# Fitting a minibinder to a DUF3108 domain from Roseisolibacter

The site on this DUF3108 domain-containing protein from Roseisolibacter posed a problem of mixed chemistry. Its strands displayed aromatic and aliphatic side chains, while arginines and threonines lay among them and in the adjoining loops. A partner had to cover nonpolar surface while accommodating charged and polar groups that would otherwise be in water.

Target sequence, possibly a single domain of the protein: MRHLPLLAVLAPGVLHAQPAQQPDTIRVGHPSVAHALAAGVDSTDTYFVAPSGERRLGVVYEERVVPVSGGFLVVQRNARPDGRLLSLDSVAVDGRTLATRWHSDLTPRGSRRVTFANGRMAGTATDSAGTVTPVDLPAPSDAIDYSLGSRLVPHLPLREGYVATLALHDVTRGPQWTTVRVLGREDVAVKGATVSAWKVALEYGTFSATQWIDPTAKRMLRTQVERGTTRMVAERR

Starting binder, 80 residues: MKIKVKLEDLNPKDLVLVSREQARKNGKDYIVIYYYYEIKYKGKIYYASVRRVYDAETGELVKEEVDDILEPEEFFTLMP

This is the structural model for those sequences.
């Protein structure tokens, strides 16, 4: 009976097996971002789905992209069906590279406005009690604003086995690098028609979501998130 | 928020999201980590936010509290 010990005398070459090797990292100035934004309005409805399959409309989303000098202003509004605000993000970016110029956000918990320069974000935050505090934190100049993450995915070179990392930065949470993985192709029913869509996984830390992307129109058709016992489905209107 | 939840009543298996923030206050840097737990209250699902504040230089825990209780709609806006 002979069982060689798995003595992988670790040669220097074992260091090349590092899991951090990514085939594509999407940063400010990447070719895929050059056409990710176009003037217009996109709307999405998010439903909370009971185990019975019953759906309750929970969140109404609107994204407005407005041309401005040398770039775009992107305004993203999440509201309850009755119109009460959940969040409002405004992000000004360079049109060629998507480098962030400024980010303004508003929720029931407060507001913030920051500008980006020299690898830092600086400005002010105001809490729900009206207390104003300065903001001055690192913000890598090559990271794309987190609020734009899902907007980028349809413009990636999606194909069987495609994997990429979005180098995203959140004004609250800092770096939020997100893995994009194509899971395959499947048909999606959209307003009585069938679209052959890319099924894509988005993963960051403990977060995961599934998106269905129309490769011809380059738009998200549906997003599904499961969290604990909650299932949420966002659908393009 | 009227719902009250104690730290000792939160089950680690119900943890659904961890979020990290950087903060600066009075010239001092802090690391703030939020832990979100799915909870049930009167048959409805909510998310309890536990806020842990660490001194960025020493790594010591400065504060720990149940910070907020979120409705599903509010919690959803924390995700991309």
């Amino acid at each position: 009976m002979r069982h060689l010990p798995l003595l992988a005398v670790l040669a220097p070459g074992v260091l090349h097996a590092q899991p951090a090797q990514q085939p594509d990292t999407i940063r400010v100035g990447h070719p895929s971002v050059a056409h990710a934004l176009a003037a217009g309005v996109d709307s999405t409805d998010t439903y909370f789905v009971a185990p019975s399959g019953e759906r309750r409309l929970g969140v109404v989303y609107e994204e407005r992209v407005v041309p401005v000098s040398g770039g775009f202003l992107v305004v993203q509004r999440n509201a309850r069906p009755d119109g009460r605000l959940l969040s409002l993000d405004s992000v000004a970016v360079d049109g060629r590279t998507l480098a962030t110029r400024w980010h303004s956000d508003l929720t029931p918990r407060g507001s913030r406005r920051v500008t980006f320069a020299n690898g830092r974000m600086a400005g002010t935050a105001t809490d729900s009690a009206g207390t104003v505090t300065p903001v001055d934190l690192p913000a890598p100049s090559d990271a794309i604003d987190y609020s734009l993450g899902s907007r980028l995915v349809p413009h990636l070179p999606l194909r069987e086995g495609y994997v990429a990392t979005l180098a995203l930065h959140d004004v609250t949470r800092g770096p939020q690098w997100t893995t994009v993985r194509v899971l395959g192709r499947e048909d999606v029913a959209v307003k009585g028609a069938t679209v052959s869509a890319w099924k894509v996984a988005l993963e960051y830390g403990t977060f995961s979501a599934t998106q269905w992307i129309d490769p011809t129109a380059k738009r998200m058709l549906r997003t599904q998130v499961e969290r604990g016992t909650t299932r949420m489905v966002a659908e393009r209107r | 928020m009227k719902i009250k939840v104690k730290l000792e009543d939160l089950n680690p298996k119900d943890l659904v999201l961890v979020s990290r923030e950087q903060a600066r206050k009075n010239g001092k840097d802090y690391i703030v980590i939020y832990y979100y737990y799915e909870i049930k209250y009167k048959g409805k699902i909510y998310y309890a936010s536990v806020r842990r504040v660490y001194d960025a230089e020493t790594g010591e825990l400065v504060k720990e509290e149940v910070d907020d209780i979120l409705e599903p709609e509010e919690f959803f806006t924390l995700m991309p």

The binder presented a β-sheet and a C-terminal helix to the target, and each design applied its swaps to the best design so far. All structures and binding outcomes here were predicted by a computational model, not measured.

## D67A+M79L

The binder's D67, on the fourth strand, had no lasting contact with the target, while M79, in the helix, lay against target F207, V225 and M232. With both swapped, the design was about as likely to bind, by the model, and the starting design stayed in place. A67 remained out of contact and L79 touched only F207. Methionine's longer reach apparently was not essential.

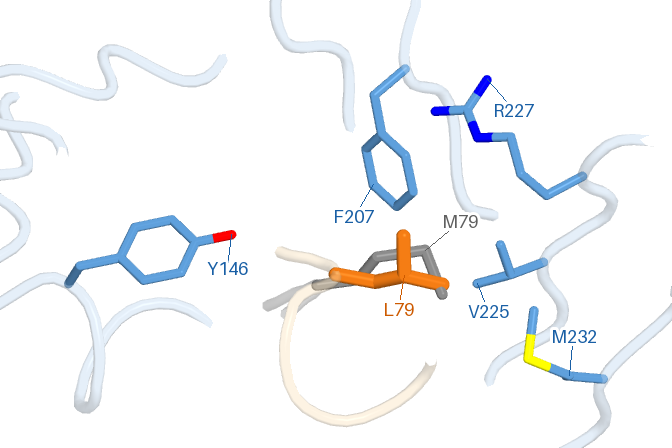
M79L near target Y146, F207, V225, R227 and M232, with the old side chain gray, the new one orange and the target blue. The close-ups each come from a single predicted structure, whose polar contacts are dashed; the text counts only contacts that most of the models share.

## D68E

D68, on the binder's fourth strand, formed a salt bridge with target R109. Lengthening it to glutamate left the predicted chance of binding essentially unchanged, and the swap was not kept. E68 preserved the bridge and also rested against R109, whose flexible side chain could probably meet an acid of either length.

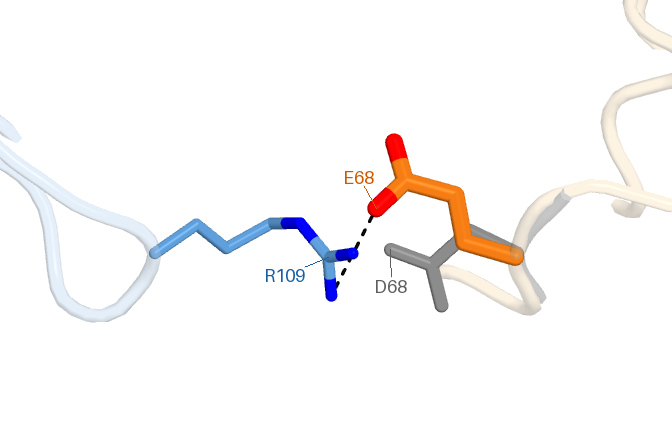
D68E beside target R109.

## E71R

E71, in the loop before the binder's helix, paired with target R80. By the model, reversing its charge made the design less likely to bind, so the swap was dropped. R71 placed a positive charge near R80, and the binder shifted on the target. An attraction had become a repulsion, the likely cause of both the movement and the loss.

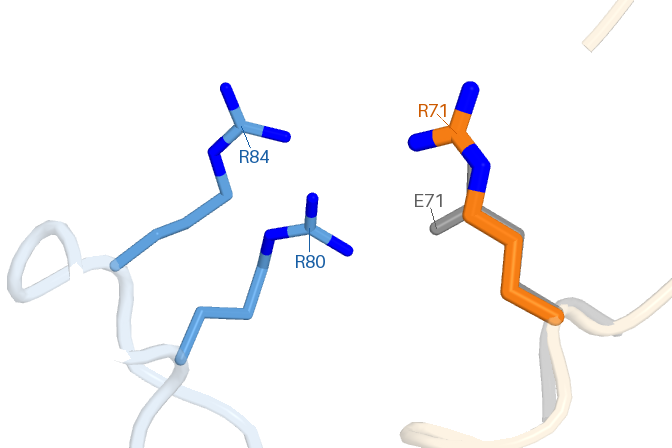
E71R with target R80 and R84.

## D68Q+E73A

These swaps replaced the binder's D68, the partner of target R109, and the helix residue E73, which lay against target F48, G58, V59 and L86 and formed salt bridges with R56 and R80. The design was less likely to bind, by the model, and was set aside.

Q68 still touched R109 and hydrogen-bonded to it, A73 reached only F48 and L86, and the binder's M79 gained contact with target R227. Losing the salt bridges probably mattered, though the cost could not be divided between the swaps.

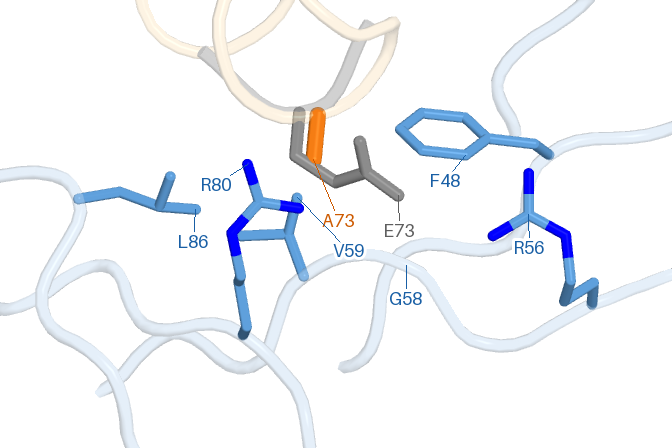
E73A among target F48, R56, G58, V59, R80 and L86.

## Y47Q

Y47, on the binder's third strand, hydrogen-bonded to target T230. The model rated the glutamine design less likely to bind, and tyrosine stayed. Q47 lost that bond and only grazed target R227, while the binder's P80 lost contact with target F207. Glutamine can form hydrogen bonds too, but it seemingly lacked the reach and rigidity of the tyrosine ring.

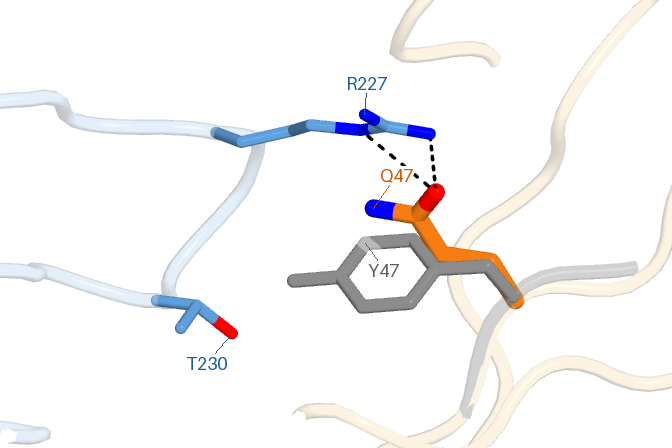
Y47Q near target R227 and T230.

## L78A

L78, in the binder's helix, met the target through a backbone hydrogen bond to R173. Trimming it to alanine made the design more likely to bind, by the model, and it became the best design so far.

A78 had no persistent target contact, but other binder residues adjusted. F76 gained target F48 and V225, and M79 gained R173, while V16 lost R227 and both M79 and P80 lost F207. A small, helix-favoring residue may have let the helix settle differently, although this mixed exchange did not clearly explain the gain.

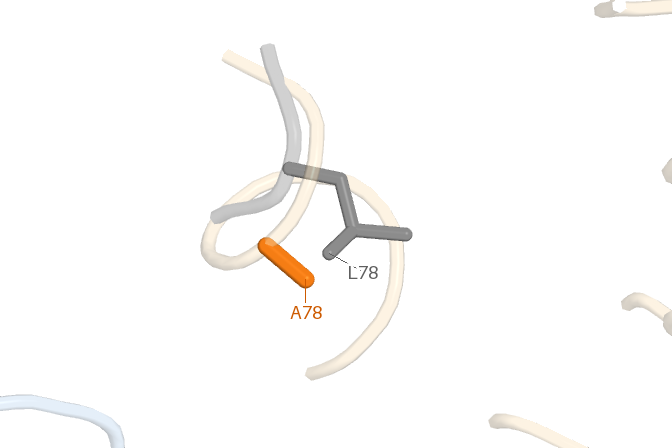
L78A, with no target residue close enough to be drawn.

## D29Y

D29, on the binder's second strand, had no regular partner on the target. With tyrosine there, the design was neither more nor less likely to bind, by the model, and was not adopted. Y29 hydrogen-bonded to target R120 and leaned on L137, and the binder's R24 gained a salt bridge with target D136. These peripheral contacts perhaps only repaid the cost of displacing water.

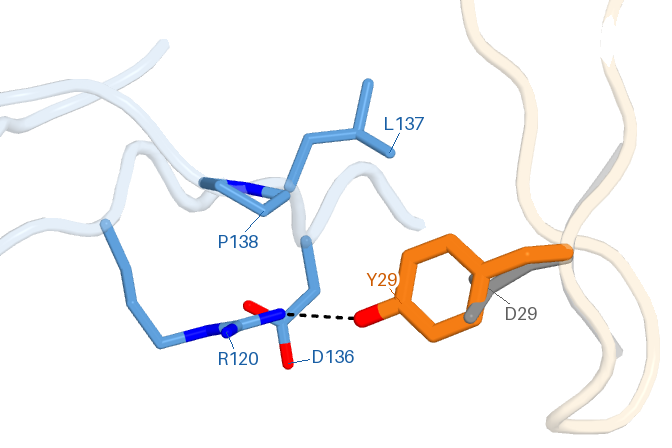
D29Y near target R120, D136, L137 and P138.

## E21Q

E21, on the binder's first strand, rested against target T172 and R173. Removing its charge scarcely altered the predicted likelihood of binding, and glutamate was retained. Q21 touched the same residues; elsewhere, the binder's V16 regained target R227 and E38 hydrogen-bonded to T230. E21 had formed no salt bridge with R173, which probably explained why a neutral group of similar shape sufficed.

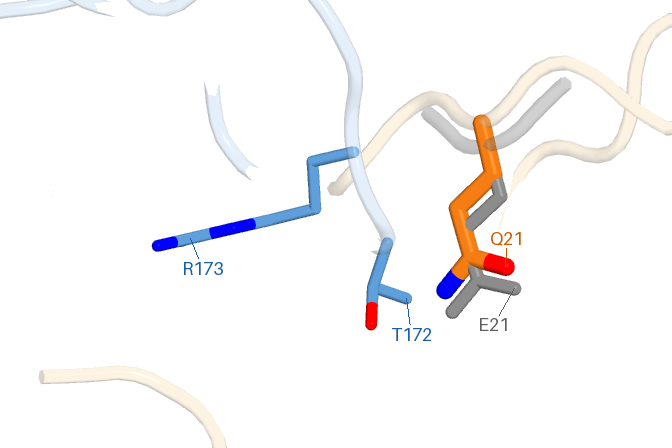
E21Q beside target T172 and R173.

## L70Q+E73I

L70, on the binder's fourth strand, only brushed target R109, whereas E73 linked the nonpolar patch around target F48 and L86 to R56 and R80. The double swap was far less likely to bind, by the model, and was discarded.

The model could not place this binder with confidence, so no new contacts could be assigned. Isoleucine cannot pair with arginine, and its β-branch is less favorable in a helix, but a polar residue at position 70 might also have disturbed the binder's fold.

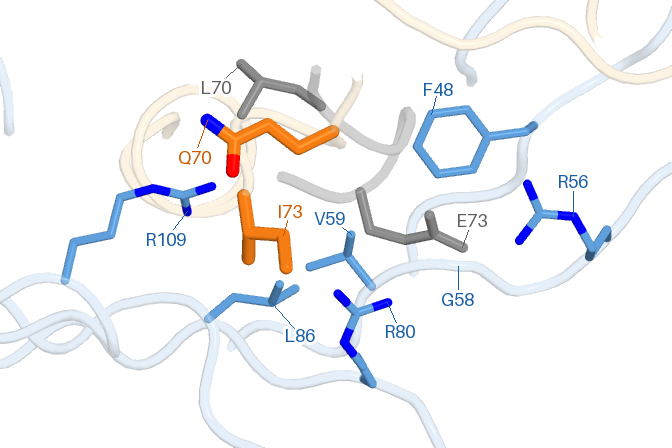
E73I and L70Q laid onto the earlier design's pose, with target F48, R56, G58, V59, R80, L86 and R109.

## P72Q+E73T

P72, at the start of the binder's helix, sat against target F48, and its neighbor E73 bridged to target R56 and R80. By the model, replacing both left the design far less likely to bind, and neither swap was carried forward.

Q72 kept F48 and hydrogen-bonded to target R56 and T230, but T73 touched only L86. The binder's F76 lost target V225, and M79 lost R173 and a backbone bond to R227. Neutral hydrogen bonds apparently could not replace the glutamate's charge and packing, though removing a proline suited to a helix start may have contributed.

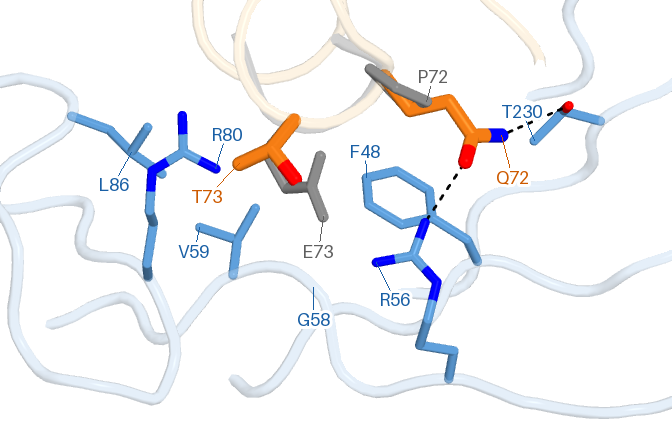
E73T and P72Q with target F48, R56, G58, V59, R80, L86 and T230.

## I45N

I45, on the binder's third strand, skimmed target T229 and T230. The asparagine design was about equally likely to bind, by the model, and was not kept. N45 hydrogen-bonded to both threonines, while the binder's E38 gained a bond to T230 and V16 touched target R227. The new bonds may simply have replaced bonds to water.

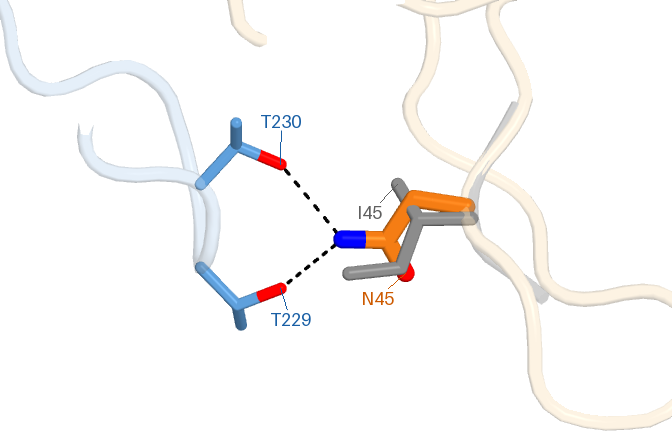
I45N beside target T229 and T230.

## F76Y

F76, in the binder's helix, nestled against target F48, V225 and M232. Adding a hydroxyl made no clear difference to predicted binding, so phenylalanine remained. Y76 kept F48 and M232 and exchanged V225 for T46, while the binder's V16 touched target R227. The shared aromatic ring probably did most of the work.

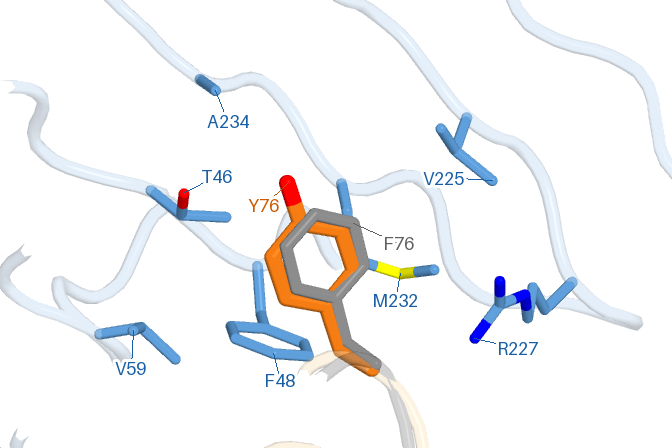
F76Y among target T46, F48, V59, V225, R227, M232 and A234.

## E38K+I45W

E38, on the binder's second strand, lay against target G228 and T229 and hydrogen-bonded to T229, including its backbone. I45 had only glancing contact with target T229 and T230. Together the swaps made binding less likely, by the model, and both were dropped.

K38 merely brushed target T229 and T230, and W45 found no stable partner. The binder's F76 also lost target V225, and P80 lost a backbone bond to Y146. Lysine's side chain cannot accept hydrogen bonds as a carboxylate does, which plausibly loosened the hold on the target's loop, though tryptophan's bulk could have shared the blame.

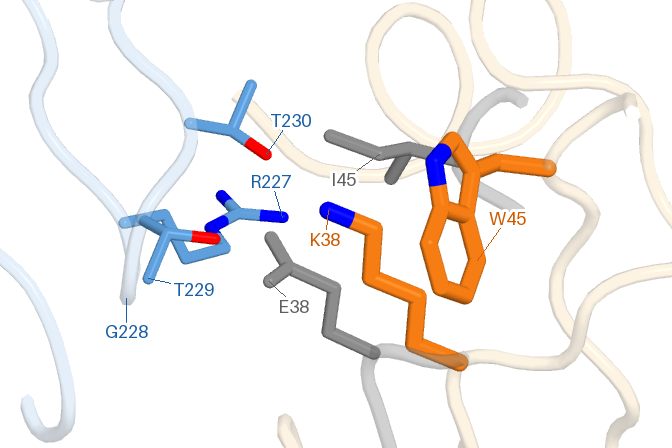
E38K and I45W near target R227, G228, T229 and T230.

## T77V+P80T

T77, in the binder's helix, touched target N78 and L86, and the terminal P80 made a backbone hydrogen bond to target Y146. This design was more likely to bind, by the model, and became the best design so far, with L78A retained.

V77 kept the same partners, while T80 kept the Y146 bond and added contact with target F207. The binder's V16 gained packing and a backbone bond with target R227, and L17 reached T206. In exchange, E74 lost its salt bridge to target R109, F76 lost V225, and M79 stopped packing against R173.

Valine has a methyl in place of threonine's hydroxyl, which may have suited L86, and removing proline may have freed the terminus to reach F207. Neither swap was tested alone.

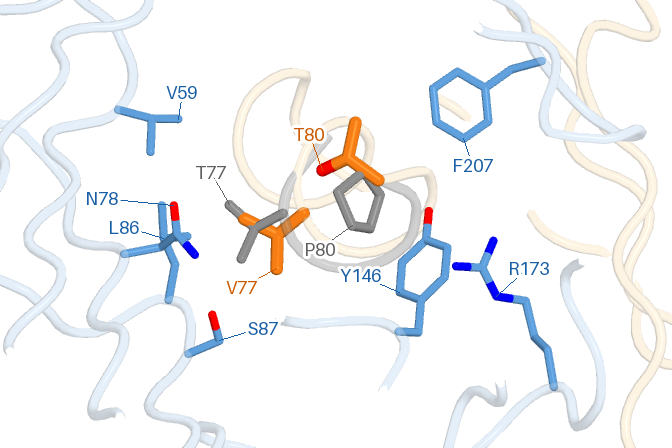
T77V and P80T with target V59, N78, L86, S87, Y146, R173 and F207.

## L17F

L17, on the binder's first strand, now touched target T206. Enlarging it to phenylalanine left the design about as likely to bind, by the model, and leucine stayed. F17 spread across target R173, T206 and F207, while the binder's S19 touched R173 and A78 made a backbone bond to it. The broader contact brought no evident benefit, for reasons the structure did not reveal.

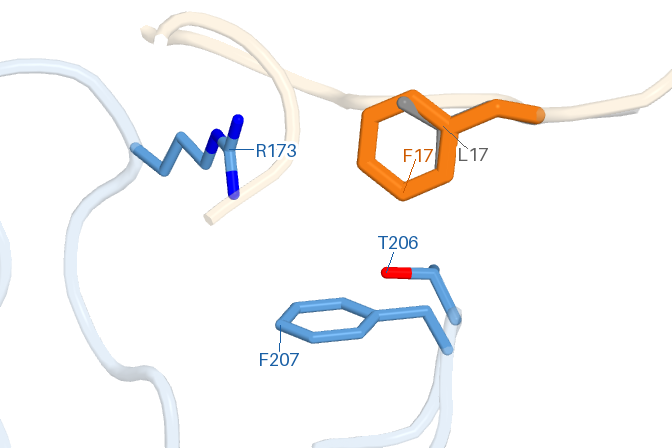
L17F near target R173, T206 and F207.

## F76Y with V77 and T80 present

The binder's F76 now lay against target T46, F48, V59 and M232. The model found the tyrosine design no more or less likely to bind, and it was not adopted. Y76 hydrogen-bonded to T46 and kept the other contacts except V59. As before, the pocket seemed to accept either ring.

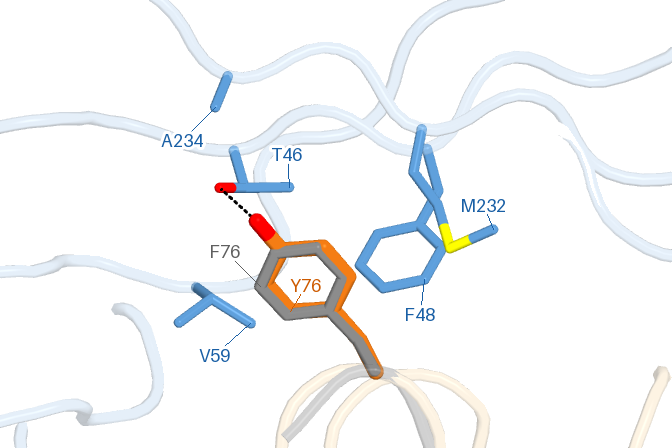
F76Y among target T46, F48, V59, M232 and A234.

## L17F+E21Q

These first-strand swaps combined changes at the binder's L17, which touched target T206, and E21, which touched target T172 and R173. Predicted binding held roughly level, and the best design so far stood. F17 contacted only F207 and Q21 only T172. The phenylalanine's partners differed from those of the single swap, suggesting that it had no fixed seat.

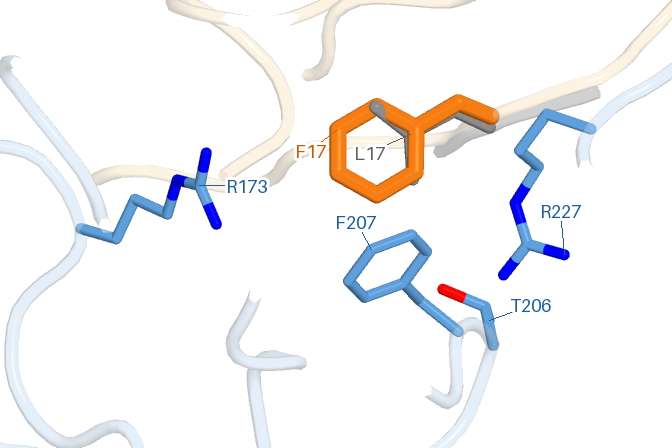
L17F with target R173, T206, F207 and R227.

## E21Q with V77 and T80 present

The binder's E21, still against target T172 and R173, was here swapped alone. By the model, the chance of binding again stayed about the same, and the swap was not kept. Q21 retained only T172, and the binder's V16 lost its backbone bond to target R227. Neither the charge nor the lost contacts appeared decisive.

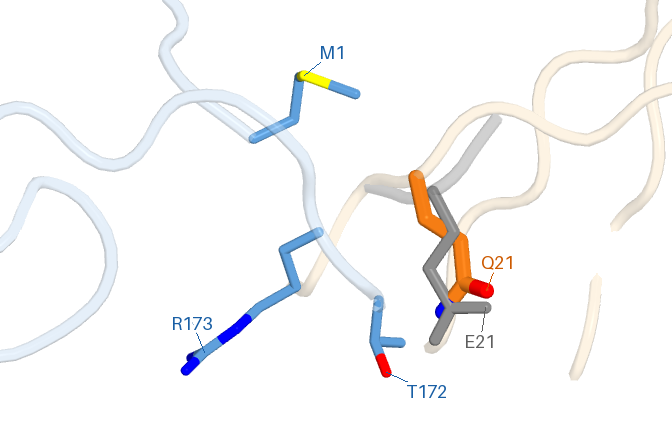
E21Q with target M1, T172 and R173.

## The resulting design

The best design overall carried T77V+L78A+P80T. By the model, it was far more likely to bind than the starting design, and its interface was predicted with confidence.

Final sequence: MKIKVKLEDLNPKDLVLVSREQARKNGKDYIVIYYYYEIKYKGKIYYASVRRVYDAETGELVKEEVDDILEPEEFFVAMT

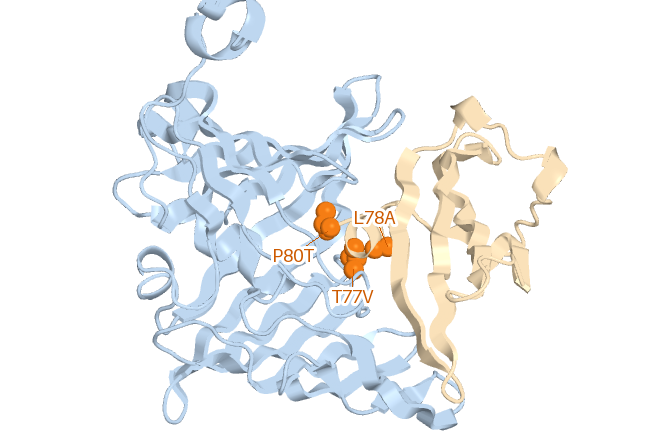
The final complex, with the target pale blue, the binder pale orange and the side chains that differ from the start as orange spheres.

## What this target wants from a binder

The predictions favored a helix that combined nonpolar packing with acids facing the target's arginines. Binder E71 and E74 paired with target R80, and E73 bridged R56 and R80 while lying against F48, G58, V59 and L86. Every design that replaced E73 was less likely to bind, by the model, although each carried a second swap. At position 68, either acid served target R109.

For packing, the model accepted phenylalanine or tyrosine at binder position 76, against target F48 and M232, and methionine or leucine at 79, near target F207. It preferred alanine to leucine at 78, and valine at 77 together with threonine at 80. On the sheet, it favored keeping E38 and Y47 as hydrogen-bond partners for target T229 and T230.

The changes to avoid, by these predictions, were a positive charge at binder position 71, loss of the glutamate at 73, glutamine at 47, and lysine at 38 combined with tryptophan at 45. Binder positions 17, 21 and 29 tolerated the swaps tried, as did 45 with asparagine, but extra contacts at these edges brought no clear predicted gain.